Substitutions in a helical minibinder directed at an archaeal DUF1854 protein

The starting design was an 85-residue minibinder that laid its second and third helices across loops and strands of a DUF1854 domain-containing protein from a Candidatus Bathyarchaeota archaeon. All structures and binding effects described here were computed rather than measured, and may be mistaken.

Target sequence: MPLSDFLKSLNILDPKKVKVFIEEQGNSLKLIIDGKVLSGLIPARPFPITHPEFIIFRDNYGVDVCMIKDYRALDEESRRNLQKILDKLYFIPRIIRIKRIETSGDEFIWDVVTDRGPKTFRTRGRMSVIQVENRVVITDINSNVYEIEDLSNLDAHSISELELTI

Starting binder sequence: MKKKKEREKVEKHMKSFKKRMKKLAKEFGFDPEVVEFFMEILKDAFDLFEKGYLTYAAFLEDLSDLLEILERAAKRRKRRKKKKK

Modelled complex:
Amino acid sequence: MPLSDFLKSLNILDPKKVKVFIEEQGNSLKLIIDGKVLSGLIPARPFPITHPEFIIFRDNYGVDVCMIKDYRALDEESRRNLQKILDKLYFIPRIIRIKRIETSGDEFIWDVVTDRGPKTFRTRGRMSVIQVENRVVITDINSNVYEIEDLSNLDAHSISELELTI
Amino acid sequence: MKKKKEREKVEKHMKSFKKRMKKLAKEFGFDPEVVEFFMEILKDAFDLFEKGYLTYAAFLEDLSDLLEILERAAKRRKRRKKKKK
Repeated sequence: MPLSDFLKSLNILDPKKVKVFIEEQGNSLKLIIDGKVLSGLIPARPFPITHPEFIIFRDNYGVDVCMIKDYRALDEESRRNLQKILDKLYFIPRIIRIKRIETSGDEFIWDVVTDRGPKTFRTRGRMSVIQVENRVVITDINSNVYEIEDLSNLDAHSISELELTI
Repeated sequence: MKKKKEREKVEKHMKSFKKRMKKLAKEFGFDPEVVEFFMEILKDAFDLFEKGYLTYAAFLEDLSDLLEILERAAKRRKRRKKKKK
């Protein structure tokens, strides 16, 4: 059986033979398994209560491609990459205050306080800030996502800084 | 009383799942490691339910998710067997 057929048959991967990389857009993974490359994979944590360490990798059609019983057994770089994507998929920091927004060339530099602590990040272009009613979603140049849950709860200074980017 | 009825249902689900797993593994040639691991996941869910750390509804969600994963994989293997012929 060709390796590609084996991998697409929902088989358990040996984490010692797997390298995990974040793809350019920052929302999907590339896996290298014994020299074979699988691209466009989205990790899922199907049993978050009982087995949070168990990860299934799905392609962009939703097909379960392969799985790792315990991603903590990946090498440190691969584990960190996988954790970053898992955190993005299930966790969006909420901006509660904007200290400052500055321009730097064609980018904006944000200095904010979130419900997960202070953050500094860069955005490019005004489409990186999307408002729906009183909610604002911000995507930085590394494809990290931040949320202002309700503009009416922001202080006047934060509002004035935010207006620079609209 | 409610817990006792739920436990009886959980035991029936465990038996049904085990039977279905063995049938799918025999028919479609799933790796024994996959079979063993999925049984372990369900057993761990059952143990947590028994100890009161997992609700009946959460157990049913885990069971449903395991079955869905296996059925989709079995469907793909059935399609590959036809092509390989």

Binder residues V34, F37, F38, I41, L66 and I69 covered a hydrophobic surface that included target L10, I12, F47, F54, I56 and M67. Around them, binder E33 and R72 formed salt bridges with target K69 and D64, while binder D44 and D62 hydrogen-bonded to target H51 and T50, respectively. Each mutant was made from, and compared with, the parent sequence, meaning the best design up to that point.

The first mutant carried L66K and R80M in the third helix, where L66 had rested on target F47 and R80 on target K8. If tested, it would be expected to fall far behind the parent sequence. No reliable bound structure emerged. A charged lysine against an aromatic ring was the likelier cause, although the substitutions were not separated.

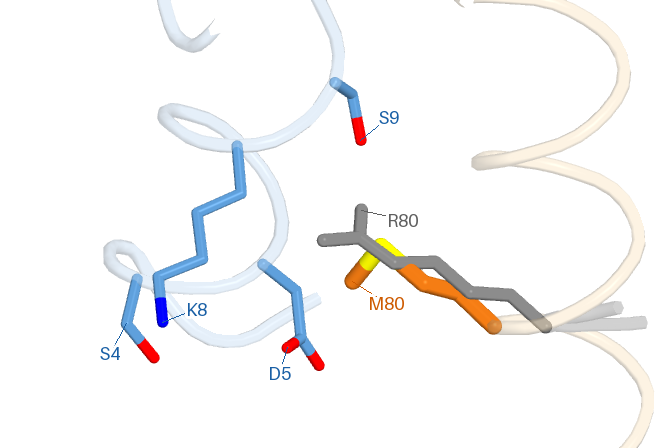
R80M near target K8 and S9, overlaid on the parent pose, with the old side chain in gray, the new one in orange and target residues in blue. These views use one predicted model apiece and draw its polar contacts as dashes; the text follows the consensus of the predictions, so the two can differ.

The second mutant combined F37H, D65N and I69W. F37 had contacted target I12, F54 and K69; D65, target F47; and I69, target L10, F47 and I56. Introducing these substitutions was predicted to weaken binding greatly, and the binder could not be placed with confidence. Histidine may have been too polar for its site, or tryptophan too bulky.

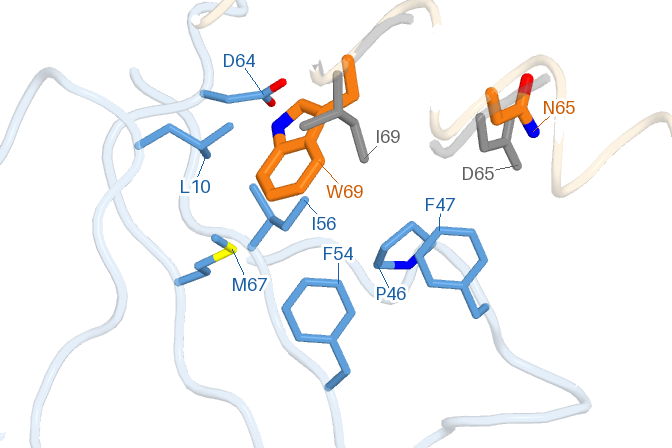
I69W and D65N overlaid on the parent pose, near target L10, F47 and I56.

R77Q and R80I replaced two arginines late in the third helix, which had lain against target S9 and K8, respectively. The pair probably improved binding, according to the prediction, and entered the parent sequence. Q77 hydrogen-bonded to the backbone of target K8, and I80 rested against the same residue. Binder Y53 and R76 also gained contacts with target I130 and L7. Removing positive charge beside a target lysine plausibly helped.

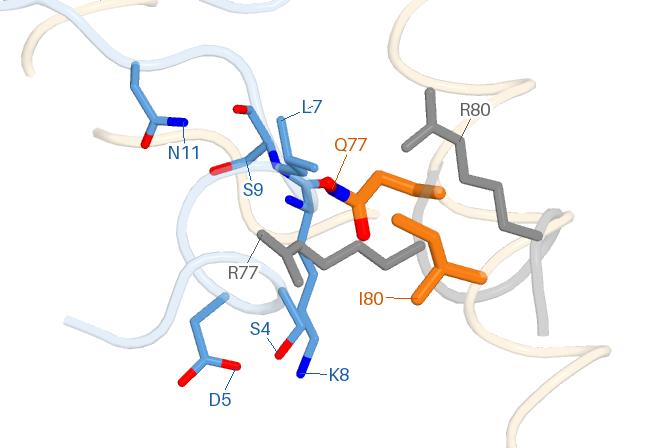
R80I and R77Q beside target L7, K8 and S9.

E33V and F38Y altered the second helix, where E33 had touched target I12 and paired with K69, and F38 had covered target L10 and M67. In a test, this mutant would be expected to trail the parent sequence by a wide margin. It gave no dependable pose. Loss of the salt bridge or burial of a hydroxyl among nonpolar groups could have been responsible.

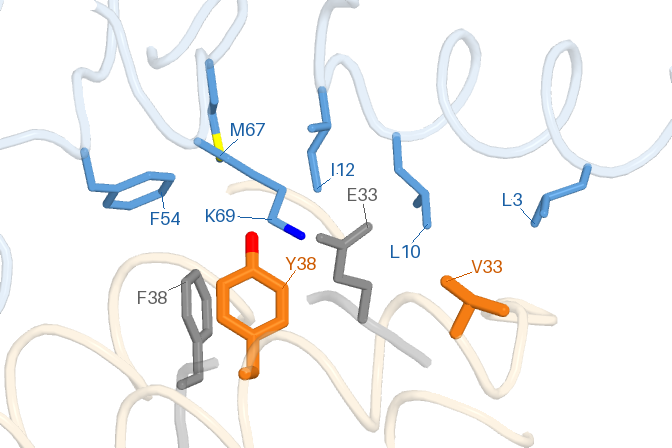
F38Y and E33V with target L10, I12, M67 and K69.

The fifth mutant, E33Q with F37L, changed the same partner of target K69 and the ring lying on target F54 and K69. With both introduced, predicted binding weakened. Q33 only grazed target I12, whereas L37 contacted I12, F54 and K69. Binder E40 took up a salt bridge with K69, but several peripheral contacts disappeared. The new pairing apparently could not make up for the original charge, the aromatic ring, or both.

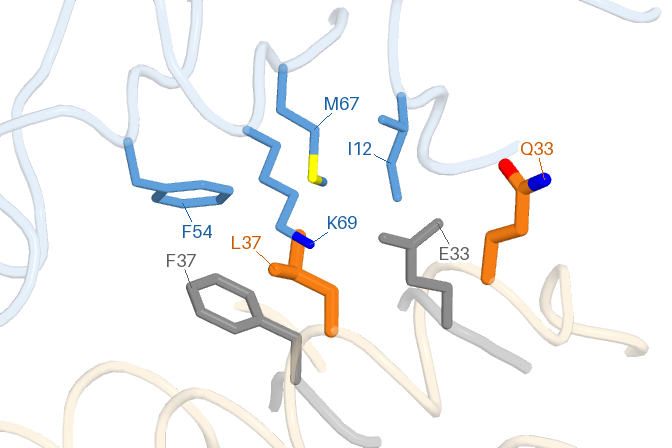
F37L and E33Q with target I12, F54 and K69.

E33Y again replaced the glutamate beside target I12 and K69, this time with L48F, at a second-helix position touching target T50. The computed result was a probable impairment of binding. Y33 lay against K69 without a complementary charge, and F48 reached target I49, T50 and V132. Despite some gains elsewhere, binder D62 and Q77 lost their hydrogen bonds and I41 left target F54, suggesting that added packing did not repay the losses.

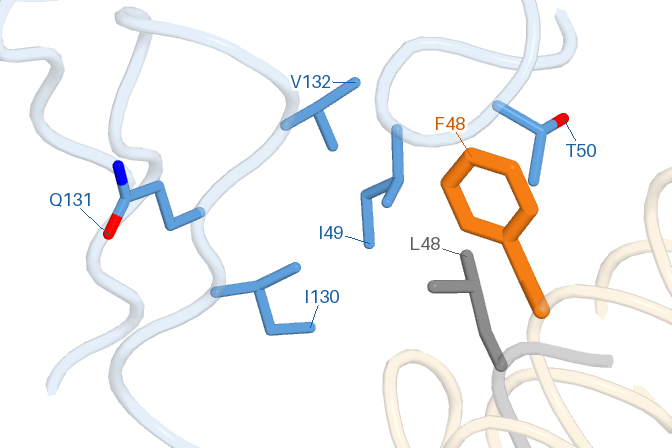
L48F near target I49, T50 and V132.

The seventh mutant carried D31N, D62E and L63A. D62, in the third helix, had touched target F47 and hydrogen-bonded to T50; neither its neighbor L63 nor the loop residue D31 had a persistent target contact. If tested, it would be expected to come out ahead, and it became the parent sequence. E62 kept both interactions and also packed against T50, although binder Y53 loosened from target I130. The longer side chain may have fitted this target loop better, but its contribution was not isolated.

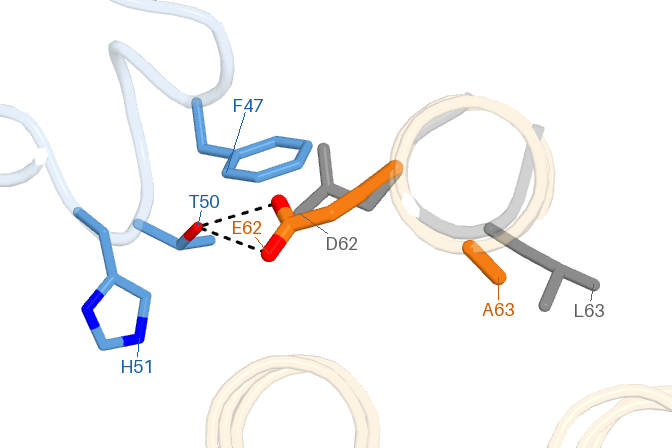
D62E and L63A near target F47, T50 and H51.

F37H and I41R changed successive turns of the second helix. F37 had lain on target I12, F54 and K69, and I41 among target F47, H51 and F54. Their introduction was predicted to weaken binding severely, leaving no credible complex. Both put polar groups on a largely aromatic surface, which probably offered little compensation for stripping away their water.

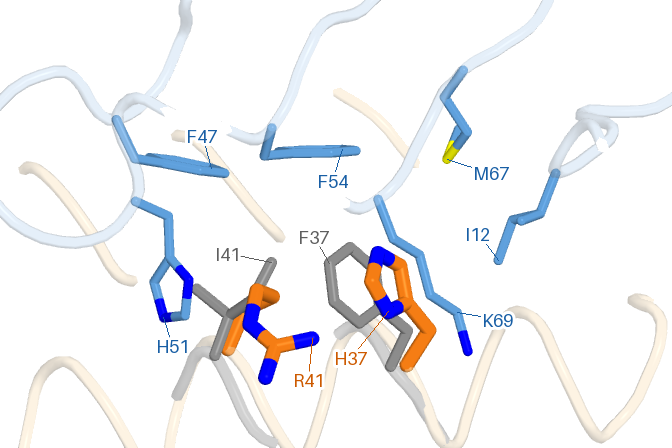
I41R and F37H overlaid on the parent pose, near target F47, H51 and F54.

The ninth mutant combined E33G, L54F and R72N. E33 had paired with target K69, the loop residue L54 had skimmed target I49 and T50, and R72 had paired with target D64 while lying near the like-charged R58. As modelled, the combination probably impaired binding greatly, and its pose was uncertain. Removing both salt bridges was a plausible cause, perhaps compounded by the poor helix-forming tendency of glycine.

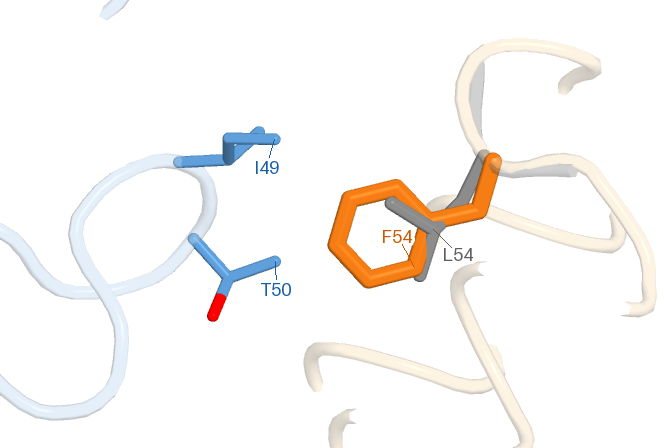
L54F overlaid on the parent pose, beside target I49 and T50.

L54E changed the same loop residue at the edge of target I49 and T50, while K84L removed a positive charge near target K8. This mutant would be expected to test behind the parent sequence. E54 brushed I49, L84 met target L3, and the binder shifted. Among other rearrangements, binder I69 replaced D65 against target F47, and Q77 lost its hydrogen bond. The shift may have outweighed any relief of charge repulsion.

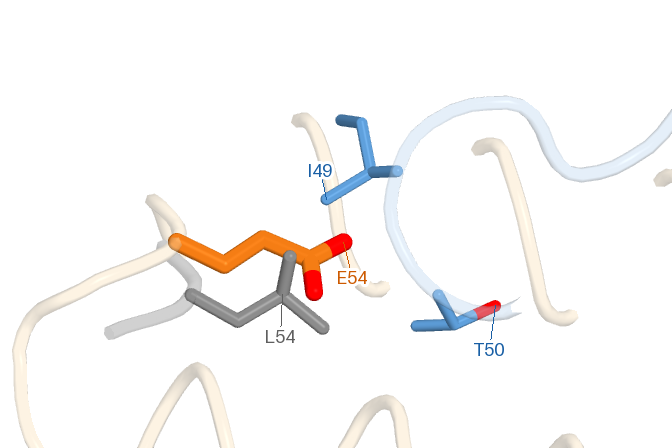
L54E beside target I49 and T50.

The eleventh mutant carried I41P, Q77A and I80A. I41 had sat among target F47, H51 and F54, and Q77 had bonded to the backbone of target K8; I80 had no lasting contact in this parent. Introducing the three was predicted to weaken binding sharply, and no trustworthy pose was found. Proline, which lacks a backbone amide hydrogen, probably distorted the second helix at a central contact.

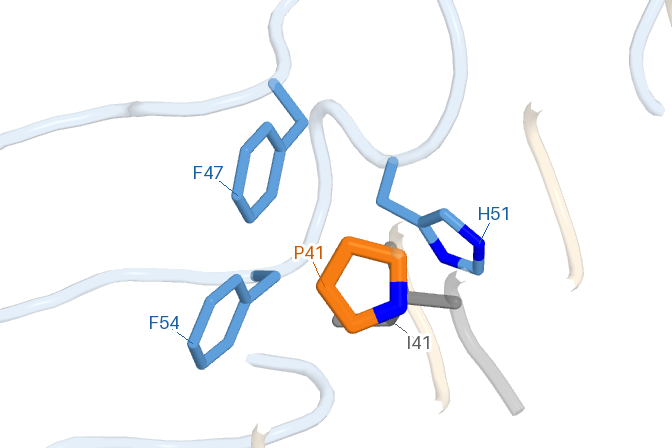
I41P overlaid on the parent pose, among target F47, H51 and F54.

G52V, I69K and I80Q came next. The loop residue G52 had grazed target M127, I69 had rested on target I56, and I80 again lacked a steady partner. The prediction was that they probably impaired binding heavily. The binder could not be reliably positioned. Lysine may have been costly to bury against I56, although valine could also have strained a loop shaped around glycine.

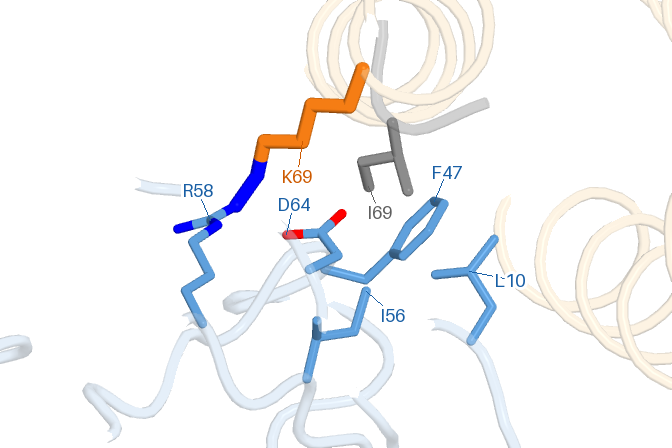
I69K near target F47, I56 and R58.

The thirteenth mutant paired L48I with E62Q. Both original residues had touched target T50, with E62 also hydrogen-bonding to it and contacting target F47. If tested, it would be expected to finish about level with the parent sequence, which was retained. I48 and Q62 preserved these contacts, suggesting that position 62 did not need a negative charge.

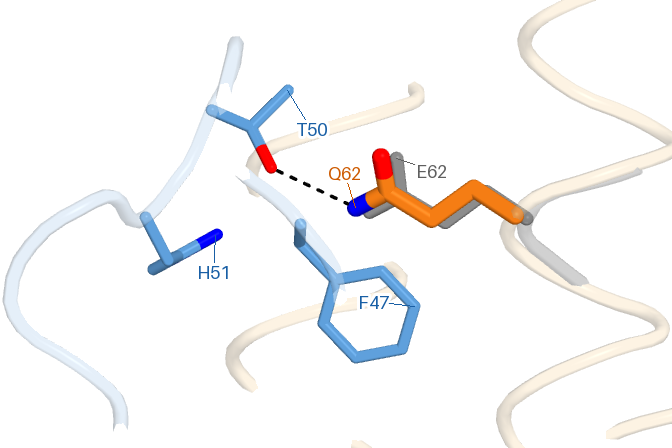
E62Q beside target F47, T50 and H51.

Y53Q replaced a loop tyrosine in light contact with target R126, M127 and I130, and D65I replaced a third-helix aspartate lying on target F47. With both introduced, binding was predicted to improve, and the mutant became the parent sequence. Q53 skimmed target M127, V129 and I130, while I65 stayed on F47. The contacts changed little, but a nonpolar side chain plausibly suited the ring better than a carboxylate. A contribution from Y53Q could not be excluded.

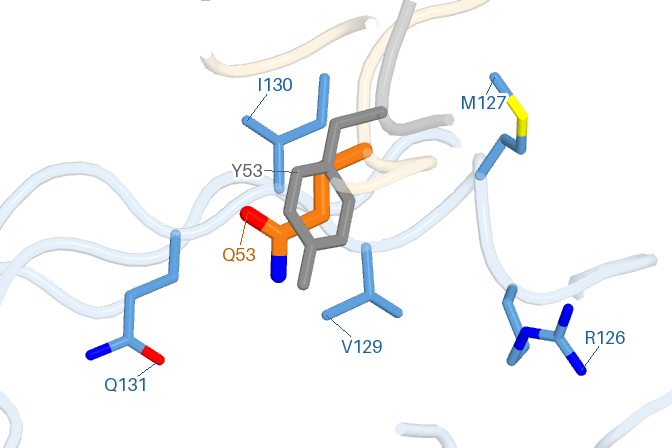
Y53Q near target M127, V129 and I130.

The fifteenth mutant combined E62Q, L66F and A73S along the third helix. E62 had engaged target F47 and T50, L66 had pressed on F47, and A73 had just reached target L10. By the computed comparison, they probably impaired binding greatly. All three new residues kept those contacts, and binder F38 gained target F54, so the contacts did not explain the result. Because E62Q had been tolerated alongside L48I, suspicion fell on the bulk of F66 or the polarity of S73.

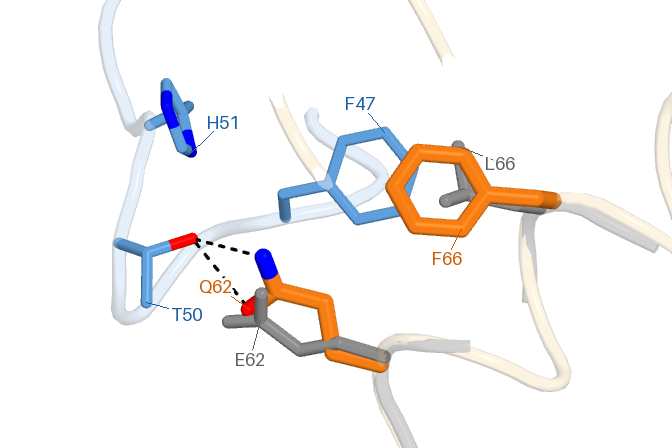
E62Q and L66F near target F47 and T50, with the parent binder overlaid on the new pose.

L48M, L66Y and Q77N replaced a leucine on target T50 and I130, a leucine on target F47, and a glutamine now only brushing target K8. In a test, this mutant would be expected to fall far behind the parent sequence. M48 contacted target T50 and V132, Y66 remained on F47, and N77 bonded to the K8 backbone. Other contacts appeared, but binder I41 lost target F54 and binder T55 lost target M127. An aromatic ring at position 66 may again have fitted poorly, though it was never examined alone.

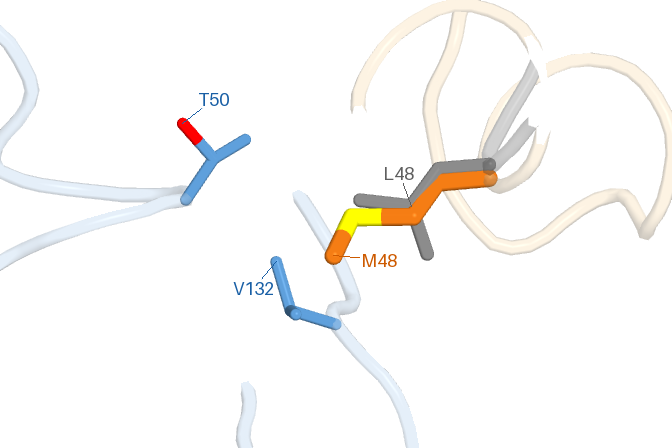
L48M near target T50 and V132, with the parent binder overlaid on the new pose.

The best design was therefore the fourteenth mutant, which had accumulated D31N, Y53Q, D62E, L63A, D65I, R77Q and R80I. Its interface was modelled with confidence, and its predicted binding was far better than that of the starting design.

Final binder sequence: MKKKKEREKVEKHMKSFKKRMKKLAKEFGFNPEVVEFFMEILKDAFDLFEKGQLTYAAFLEEASILLEILERAAKRQKRIKKKKK

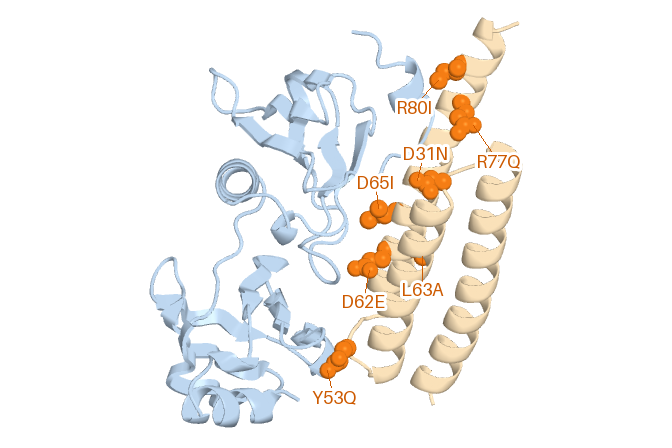
The final complex, with the target in pale blue, the binder in pale orange and side chains that differ from the start as orange spheres.

Although every substitution was assessed in combination with others, the predictions favored a hydrophobic center with polar contacts around it. On the binder's second helix, this meant nonpolar V34, F37, F38 and I41 over target L10, I12, F47, F54 and M67. On the third, it meant aliphatic side chains at 65 and 66 against target F47, and at 69 against target I56. At the rim, the favored designs kept binder E33 opposite target K69, R72 opposite target D64 and D44 bonded to target H51, with glutamate or glutamine at 62 reaching target T50. Near target K8, uncharged residues at binder positions 77 and 80 were preferred to a pair of arginines. The predictions argued against combinations that removed the salt bridges, placed histidine at 37 or proline at 41, buried positive charge at 41, 66 or 69, or introduced aromatic bulk at 66 or 69.